# Side-chain swaps in a minibinder against VapC

The starting design is a 93-residue minibinder that lays two helices against ribonuclease VapC from Microbacteriaceae.

Target sequence: MIVLDASVMIAVLDSADAHSGAARELLRSHAADRLVAHRINVAEVLVQPVRAQRAAQASATLAHLGIEYDDEPDHPLVLAELRANTGLPMPDCCVLHLAIRERAAIASFDERLVRAARGLGLQIAGN

Starting binder: GRRRRRRRERREERREDRRERELEEEIRRAKRMHQLLMDEVLDFFQAMNNSDDNDDGDDDEKEEELKELIELYQDRRKYIREMVEELREMRDR

Folding the sequences together gives this model.
């Protein structure tokens, strides 16, 4: 299982993103793995498609690529502890929470999130 | 006897090794095709984002083409998953 953050999903959807090629390669190399995203990170990704009136299409593309949305509730105390200890924005703490709960690797192009994940003993999926 | 049994075991081991290598090669080929299909799906999506949606008589053909690409992509992903599971089972023996 690989947990994807917003940066990876944005790069997959947008060929102009600097990480577009790396994101596509990551999906190729993990074709046999479950790809999971936290609902709040999916919401972040869909903001610009909503503004462009393409949210349904963007959401469908993520689903067709095999990206599953996590449906488990977050534990508020765990999120609070992650925020307090890492200083990361709450959406990044949701990525960490999900990866810890599922014992999953994280895929992200965000250096702060990657450093925090490694500090917590989590694996980073790198192409 | 025991010598005949050992020869049979070595032949079986060589056949299993060959099948493992062939499966690994097929997984690599399937992943390359999966990447090409993924790129086509994403390029199709990008092209749809850049086009004017007001009135285009080609939308039904484009939608069916996208549906076919998505089906091929999903079939390739399933095929890869099945082969990776088979490879794992072979190695657990």
């Amino acid at each position: 299982m690989i947990v994807l953050d917003a940066s990876v999903m944005i790069a997959v959807l947008d060929s102009a993103d600097a990480h577009s090629g790396a994101a596509r390669e990551l999906l190729r190399s993990h074709a046999a793995d479950r790809l999971v995203a936290h609902r709040i990170n999916v919401a972040e990704v869909l903001v610009q498609p909503v503004r462009a009136q393409r949210a349904a299409q963007a959401s469908a593309t993520l689903a067709h690529l095999g990206i599953e949305y996590d449906d488990e509730p977050d534990h508020p105390l765990v999120l609070a502890e992650l925020r307090a200890n890492t200083g990361l924005p709450m959406p990044d703490c949701c990525v960490l929470h999900l990866a810890i709960r599922e014992r999953a690797a994280i895929a992200s192009f965000d250096e702060r999130l990657v450093r925090a994940a490694r500090g917590l003993g989590l694996q980073i999926a790198g192409n | 006897g025991r010598r005949r049994r050992r020869r049979r075991e070595r032949r079986e081991e060589r056949r299993e090794d060959r099948r493992e290598r062939e499966l690994e090669e097929e997984i690599r080929r399937a992943k390359r095709m999966h990447q090409l299909l993924m790129d086509e799906v994403l390029d199709f999506f990008q092209a749809m984002n850049n086009s004017d949606d007001n009135d285009d008589g080609d939308d039904d053909e484009k939608e069916e083409e996208l549906k076919e690409l998505i089906e091929l992509y999903q079939d390739r992903r399933k095929y890869i998953r099945e082969m990776v599971e088979e490879l794992r089972e072979m190695r657990d023996r």

On binder helix 1, M38 and L42 cover a patch formed by target V12, L27, L65 and the side chains of R24 and R28. Binder D39 and D43 form salt bridges with target R24, and binder F45 rests on target T61. Helix 2 hydrogen-bonds to the target backbone through Y73, Q74 and R77, while its I80 and V84 lie against the target loop at A31 and A32.

All structures and effects on binding described here are computed predictions, not laboratory measurements. Each mutant is built on the best design so far and compared with it, and swaps always refer to the binder.

## 1. K31Y

K31Y, on helix 1, lowers predicted affinity. The lysine only grazes target R28 and S29, and with tyrosine the binder cannot be placed reliably. So marginal a contact does not explain the loss, and the lysine stays.

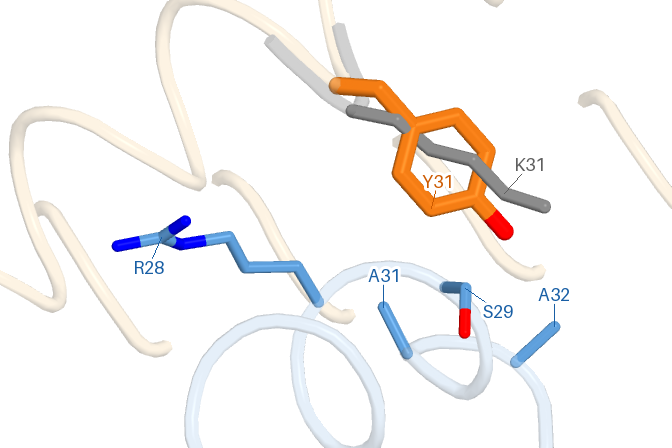
K31Y near target R28, S29, A31 and A32, with the old side chain in gray, the new one in orange and target residues in blue. Throughout, dashed lines are the polar contacts of just the one model drawn; the description keeps to bonds found in a majority of the models.

## 2. L42F, I70V and Q74H

Together, L42F, I70V and Q74H are predicted to destabilize the complex. Beforehand, binder L42 nestles against target V12, R24 and L65, while on helix 2, I70 touches target H64 and Q74 hydrogen-bonds to that residue's backbone. The mutant has no trustworthy binding mode, and this result alone cannot single out a swap. The set is dropped.

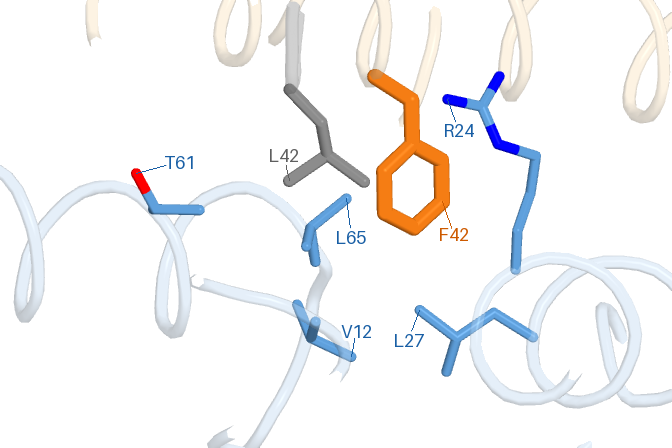
L42F with target V12, R24, L27, T61 and L65.

## 3. L42F

With L42F alone, predicted affinity is again lower. Leucine's fit against target V12, R24 and L65 gives way to an uncertain placement of the whole binder. Perhaps the larger, rigid ring is hard to accommodate among these neighbors. The starting design remains the best so far.

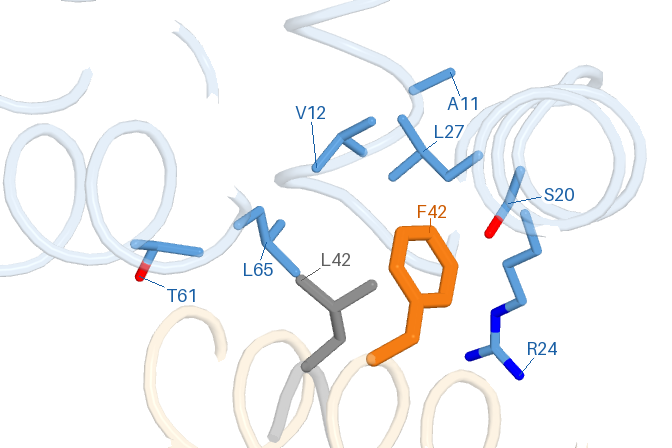
L42F among target A11, V12, S20, R24, L27, T61 and L65.

## 4. S51W

S51W, in the loop after helix 1, is predicted to destabilize the complex and is discarded. The serine just brushes target R54. Tryptophan offers far more surface to bury, but the mutant yields no dependable model of the complex, so the cause is unclear.

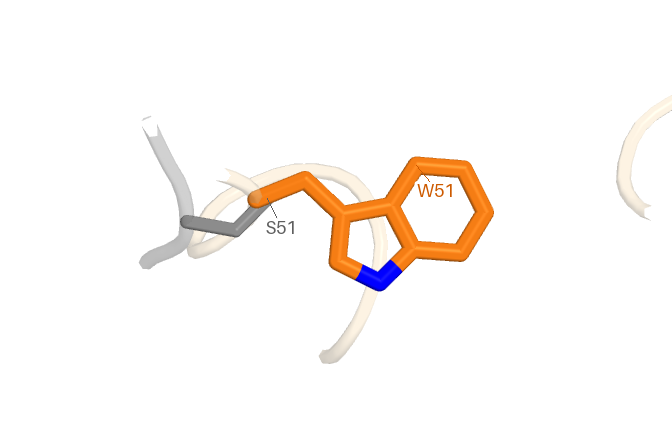
S51W, with no target residue near enough to draw.

## 5. Q35E

Predicted affinity falls with Q35E on helix 1. The glutamine lies against target R28, so an acid of similar shape could in principle add a salt bridge. Instead, the binder's position becomes uncertain, and the swap is not kept. A nearby opposite charge is no guarantee of a gain.

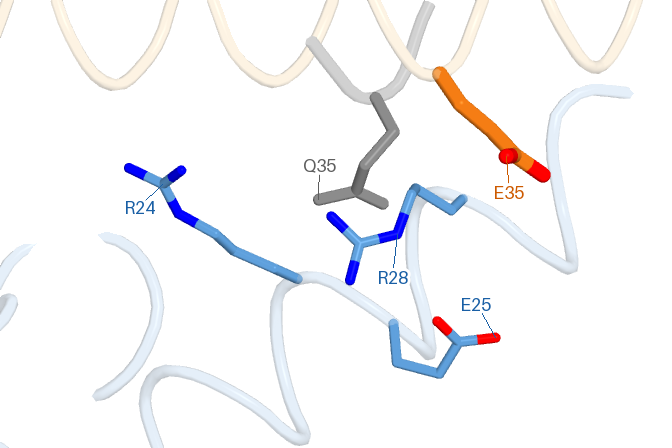
Q35E beside target R24, E25 and R28.

## 6. D39L

The helix 1 swap D39L is predicted to destabilize the complex. Aspartate forms a salt bridge with target R24, which leucine cannot do, and the mutant does not dock convincingly. The likely inference is that this charge pair helps anchor the helix, so D39 stays.

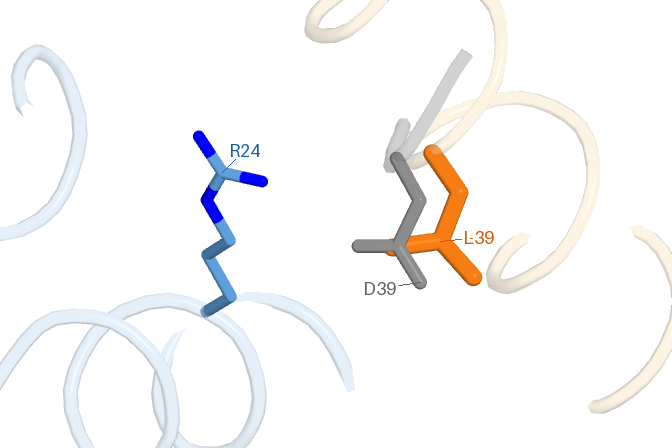
D39L next to target R24.

## 7. F45E, M48L and I70V

Combining F45E, M48L and I70V gives higher predicted affinity. On helix 1, F45 simply leans on target T61, whereas E45 keeps that contact and hydrogen-bonds to target T61 and H64. Binder M48 has a backbone hydrogen bond to target R54, but L48 finds no consistent partner. On helix 2, V70 touches target H64 as the isoleucine does.

Elsewhere, binder H34 gains contact with target R28 and binder I80 with target A32, while binder R77 loses its bond to the backbone of target A31. A polar side chain facing threonine and histidine is a plausible source of the gain, but no swap is tested alone. All three carry forward.

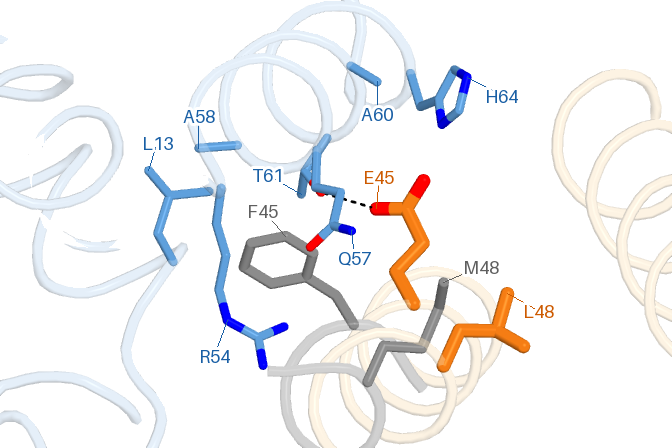
F45E and M48L with nearby target residues, including R54, Q57, T61 and H64.

## 8. Q35S

Q35S is predicted to stabilize the complex, and it joins the best design so far. Both glutamine and serine sit against target R28, so the contacts offer no clear reason. Given the earlier loss with glutamate, a small neutral side chain may suit the space beside this arginine better than a long one.

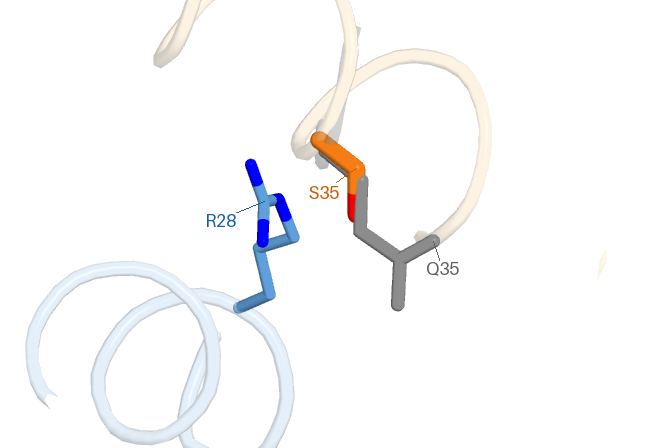
Q35S beside target R28.

## 9. M38L

Predicted affinity rises with M38L on helix 1, and the swap is kept. Methionine reaches target R24, L27 and R28, while leucine touches only L27 and R28. Added contact is therefore not the explanation. Leucine favors helices and has fewer rotatable bonds, so it may cost less to hold still against this patch.

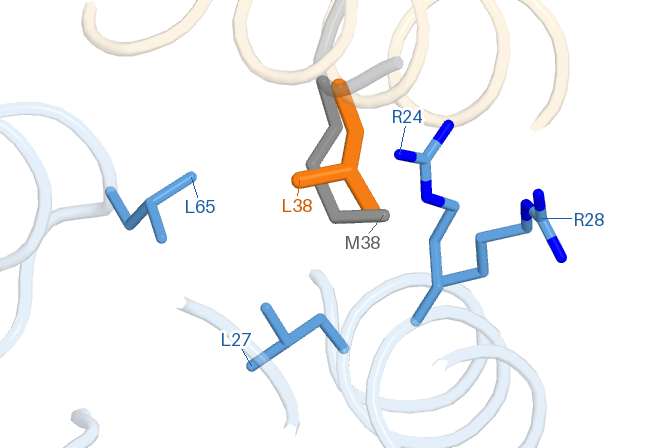
M38L with target R24, L27, R28 and L65.

## 10. I80L

I80L, on helix 2, leaves predicted affinity about the same. Isoleucine covers target A31 and A32, and leucine only A31. Binder R77 regains its bond to the A31 backbone, but binder H34 and L38 lose touch with target R28, and binder Y73 loses its bond to the backbone of target L65. The reshuffle brings no net benefit, so I80 stays.

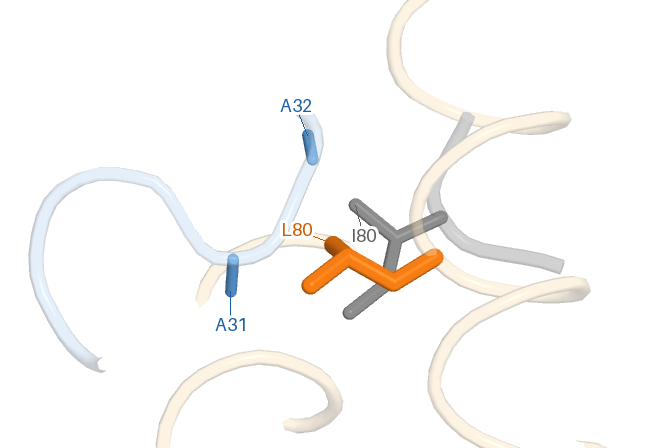
I80L against target A31 and A32.

## 11. E45H

E45H is predicted neither to stabilize nor to destabilize the complex appreciably. Histidine preserves glutamate's hydrogen bonds to target T61 and H64, and extends the packing from T61 to target A60 and H64. This suggests that hydrogen bonding matters more here than negative charge. E45 is retained.

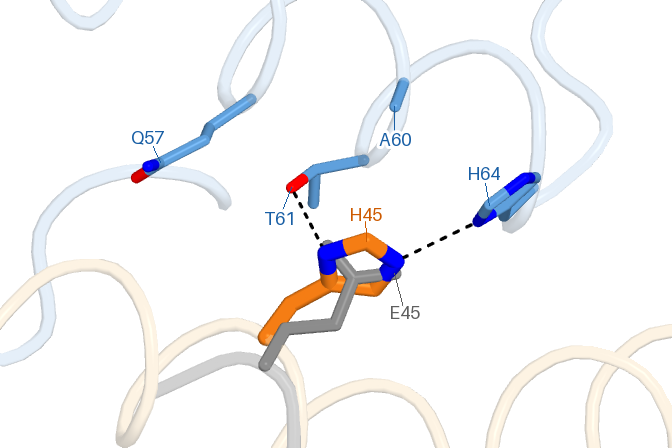
E45H with target Q57, A60, T61 and H64.

## 12. D52E

With D52E in the binder's loop, predicted affinity is essentially unchanged. Neither acid makes lasting contact with the target, so the extra methylene presumably has nothing to act on. The swap is not adopted.

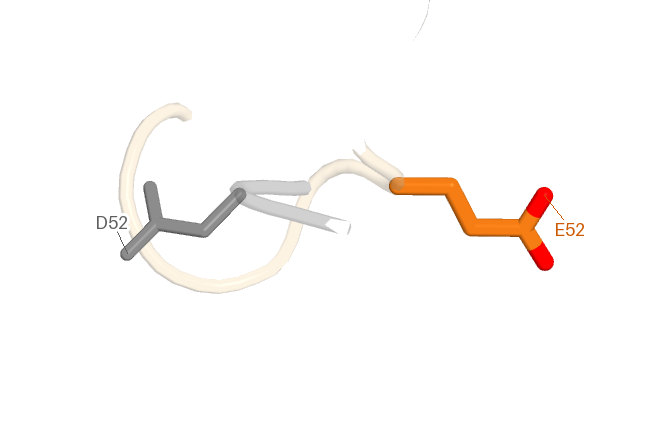
D52E, with the old binder overlaid on the new pose and no target residue close enough to show.

## 13. R77K, I80F and V84R

The helix 2 swaps R77K, I80F and V84R make predicted affinity far lower. Binder R77 hydrogen-bonds to the backbone of target D33, whereas the shorter lysine bonds to that of target L65. Binder F80 still meets target A31 and A32, and binder R84 still meets A32.

The losses spread: binder Y73 and Q74 give up their bonds to the backbone of target L65 and A63, respectively, and binder H34 leaves target R28. Extra bulk against the alanine loop, the lost arginine anchor, or both may shift the helix. The causes cannot be separated, and none of the swaps is kept.

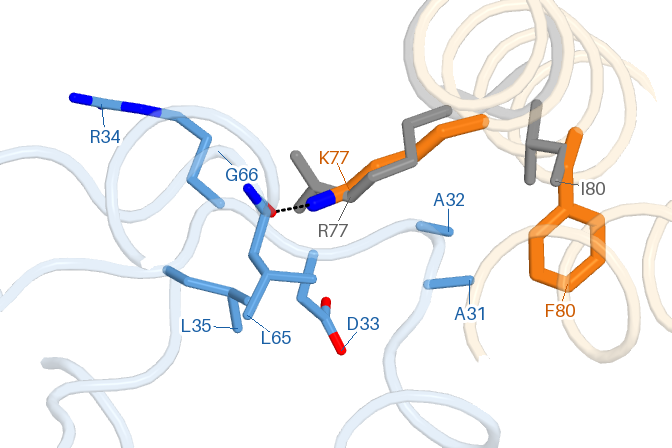
R77K and I80F with target A31 through L35, L65 and G66.

## 14. Q74M

Predicted affinity holds roughly level with Q74M on helix 2. Glutamine hydrogen-bonds to the backbone of target A63 and H64, while methionine settles against target G66 instead. The new packing may offset the lost bonds, or those bonds may contribute little. Q74 remains.

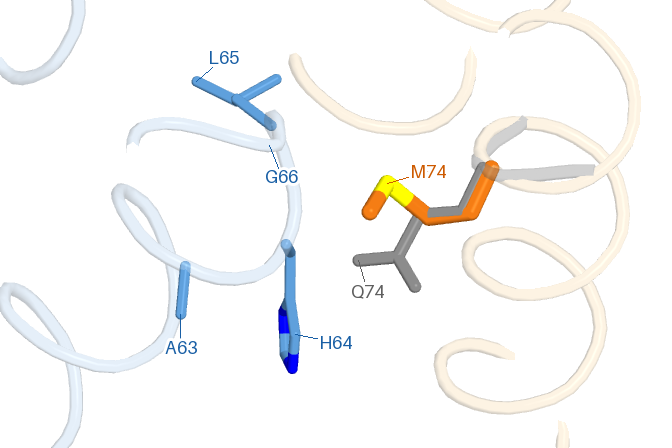
Q74M near target A63, H64, L65 and G66.

## 15. L66A

L66A, also on helix 2, makes no real difference to predicted affinity. Leucine only skims target H64, and alanine has no persistent contact. Farther off, binder S35 gains a hydrogen bond to target R28, and binder Q46 bonds to the backbone of target V12 and touches target S15. These additions bring no evident benefit, and the swap is left out.

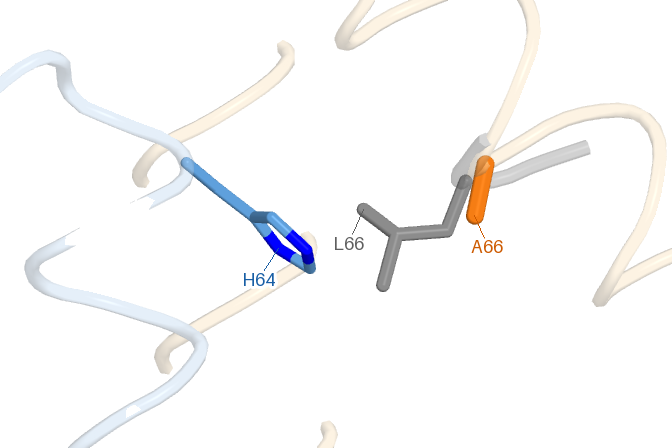
L66A near target H64.

## 16. E45K

The charge reversal E45K leaves predicted affinity about where it is. Lysine also hydrogen-bonds to target T61 and H64, and lies against both. With glutamate, histidine and lysine performing alike, the position seems to call for a polar group with enough reach, whatever its charge. The best design so far keeps E45.

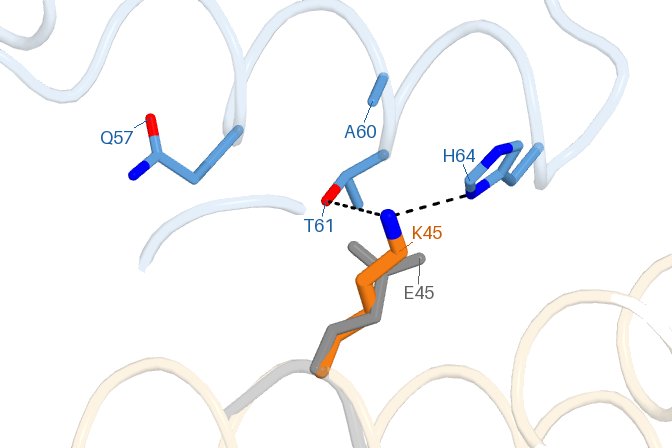
E45K with target Q57, A60, T61 and H64.

## 17. L42F

Made on the best design so far, L42F is predicted to stabilize the complex and is kept. In this background leucine touches only target R24 and L65, while phenylalanine also reaches V12 and L27, spanning the hydrophobic patch. Binder L38 gains contact with target R24, and binder S35 hydrogen-bonds to target R28 through both backbone and side chain.

The same swap lowers predicted affinity in the starting design, so its effect depends on context. M38L, one helical turn away, may leave room for the ring, but any of the other retained swaps could contribute.

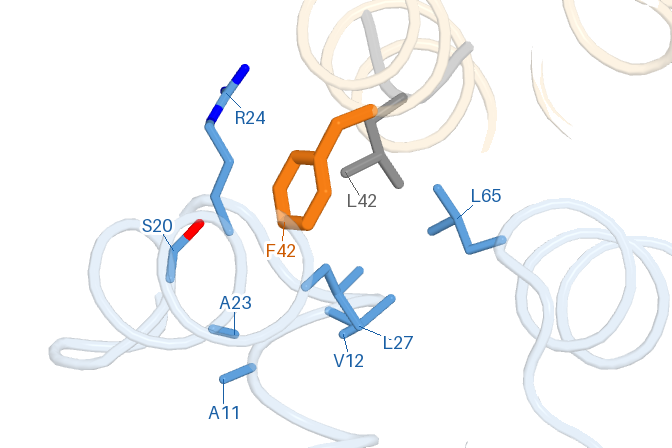
L42F surrounded by target A11, V12, S20, A23, R24, L27 and L65.

## The resulting design

The best design overall carries Q35S, M38L, L42F, F45E, M48L and I70V. Its predicted affinity is far higher than that of the starting design, and its interface is modelled with confidence.

Final binder: GRRRRRRRERREERREDRRERELEEEIRRAKRMHSLLLDEVFDFEQALNNSDDNDDGDDDEKEEELKELVELYQDRRKYIREMVEELREMRDR

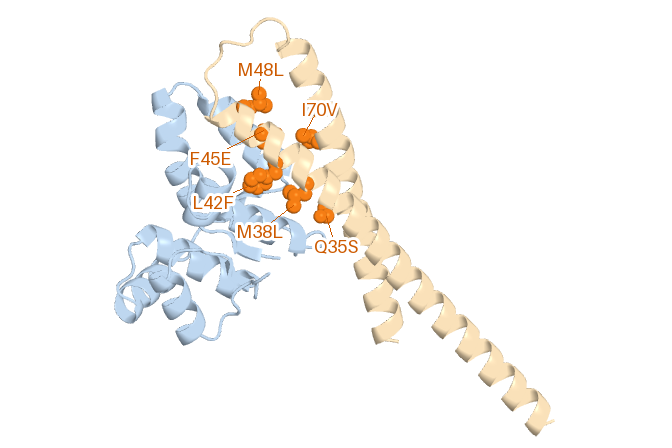
The final complex, with the target in pale blue, the binder in pale orange and side chains that differ from the start as orange spheres.

## What this target wants from a binder

The predictions favor a hydrophobic center on helix 1, with binder L38 and F42 covering target V12, L27, L65 and the neighboring arginines. The ring at 42 helps only after other swaps are in place, so a rejected swap can deserve another try. Around that center, the favored design has a small polar residue at binder 35, acids at 39 and 43 paired with target R24, and a hydrogen-bonding side chain of either charge at 45 facing target T61 and H64. Binder Q46, N49 and N50 extend the polar contacts in the final model, though none is tested by a swap.

On helix 2, the favored design grips the target backbone through binder Y73, Q74, R77 and R81, with methionine tolerated at 74. Modest aliphatic side chains do the rest, with binder 70 on target H64 and binder 80 and 84 on the target's alanine loop.

The predictions argue against leucine in place of the acid at binder 39, glutamate at 35 and large aromatics at the fringe positions 31 and 51, at least in the starting background. They weigh most heavily against replacing binder R77 with lysine while enlarging 80 and 84.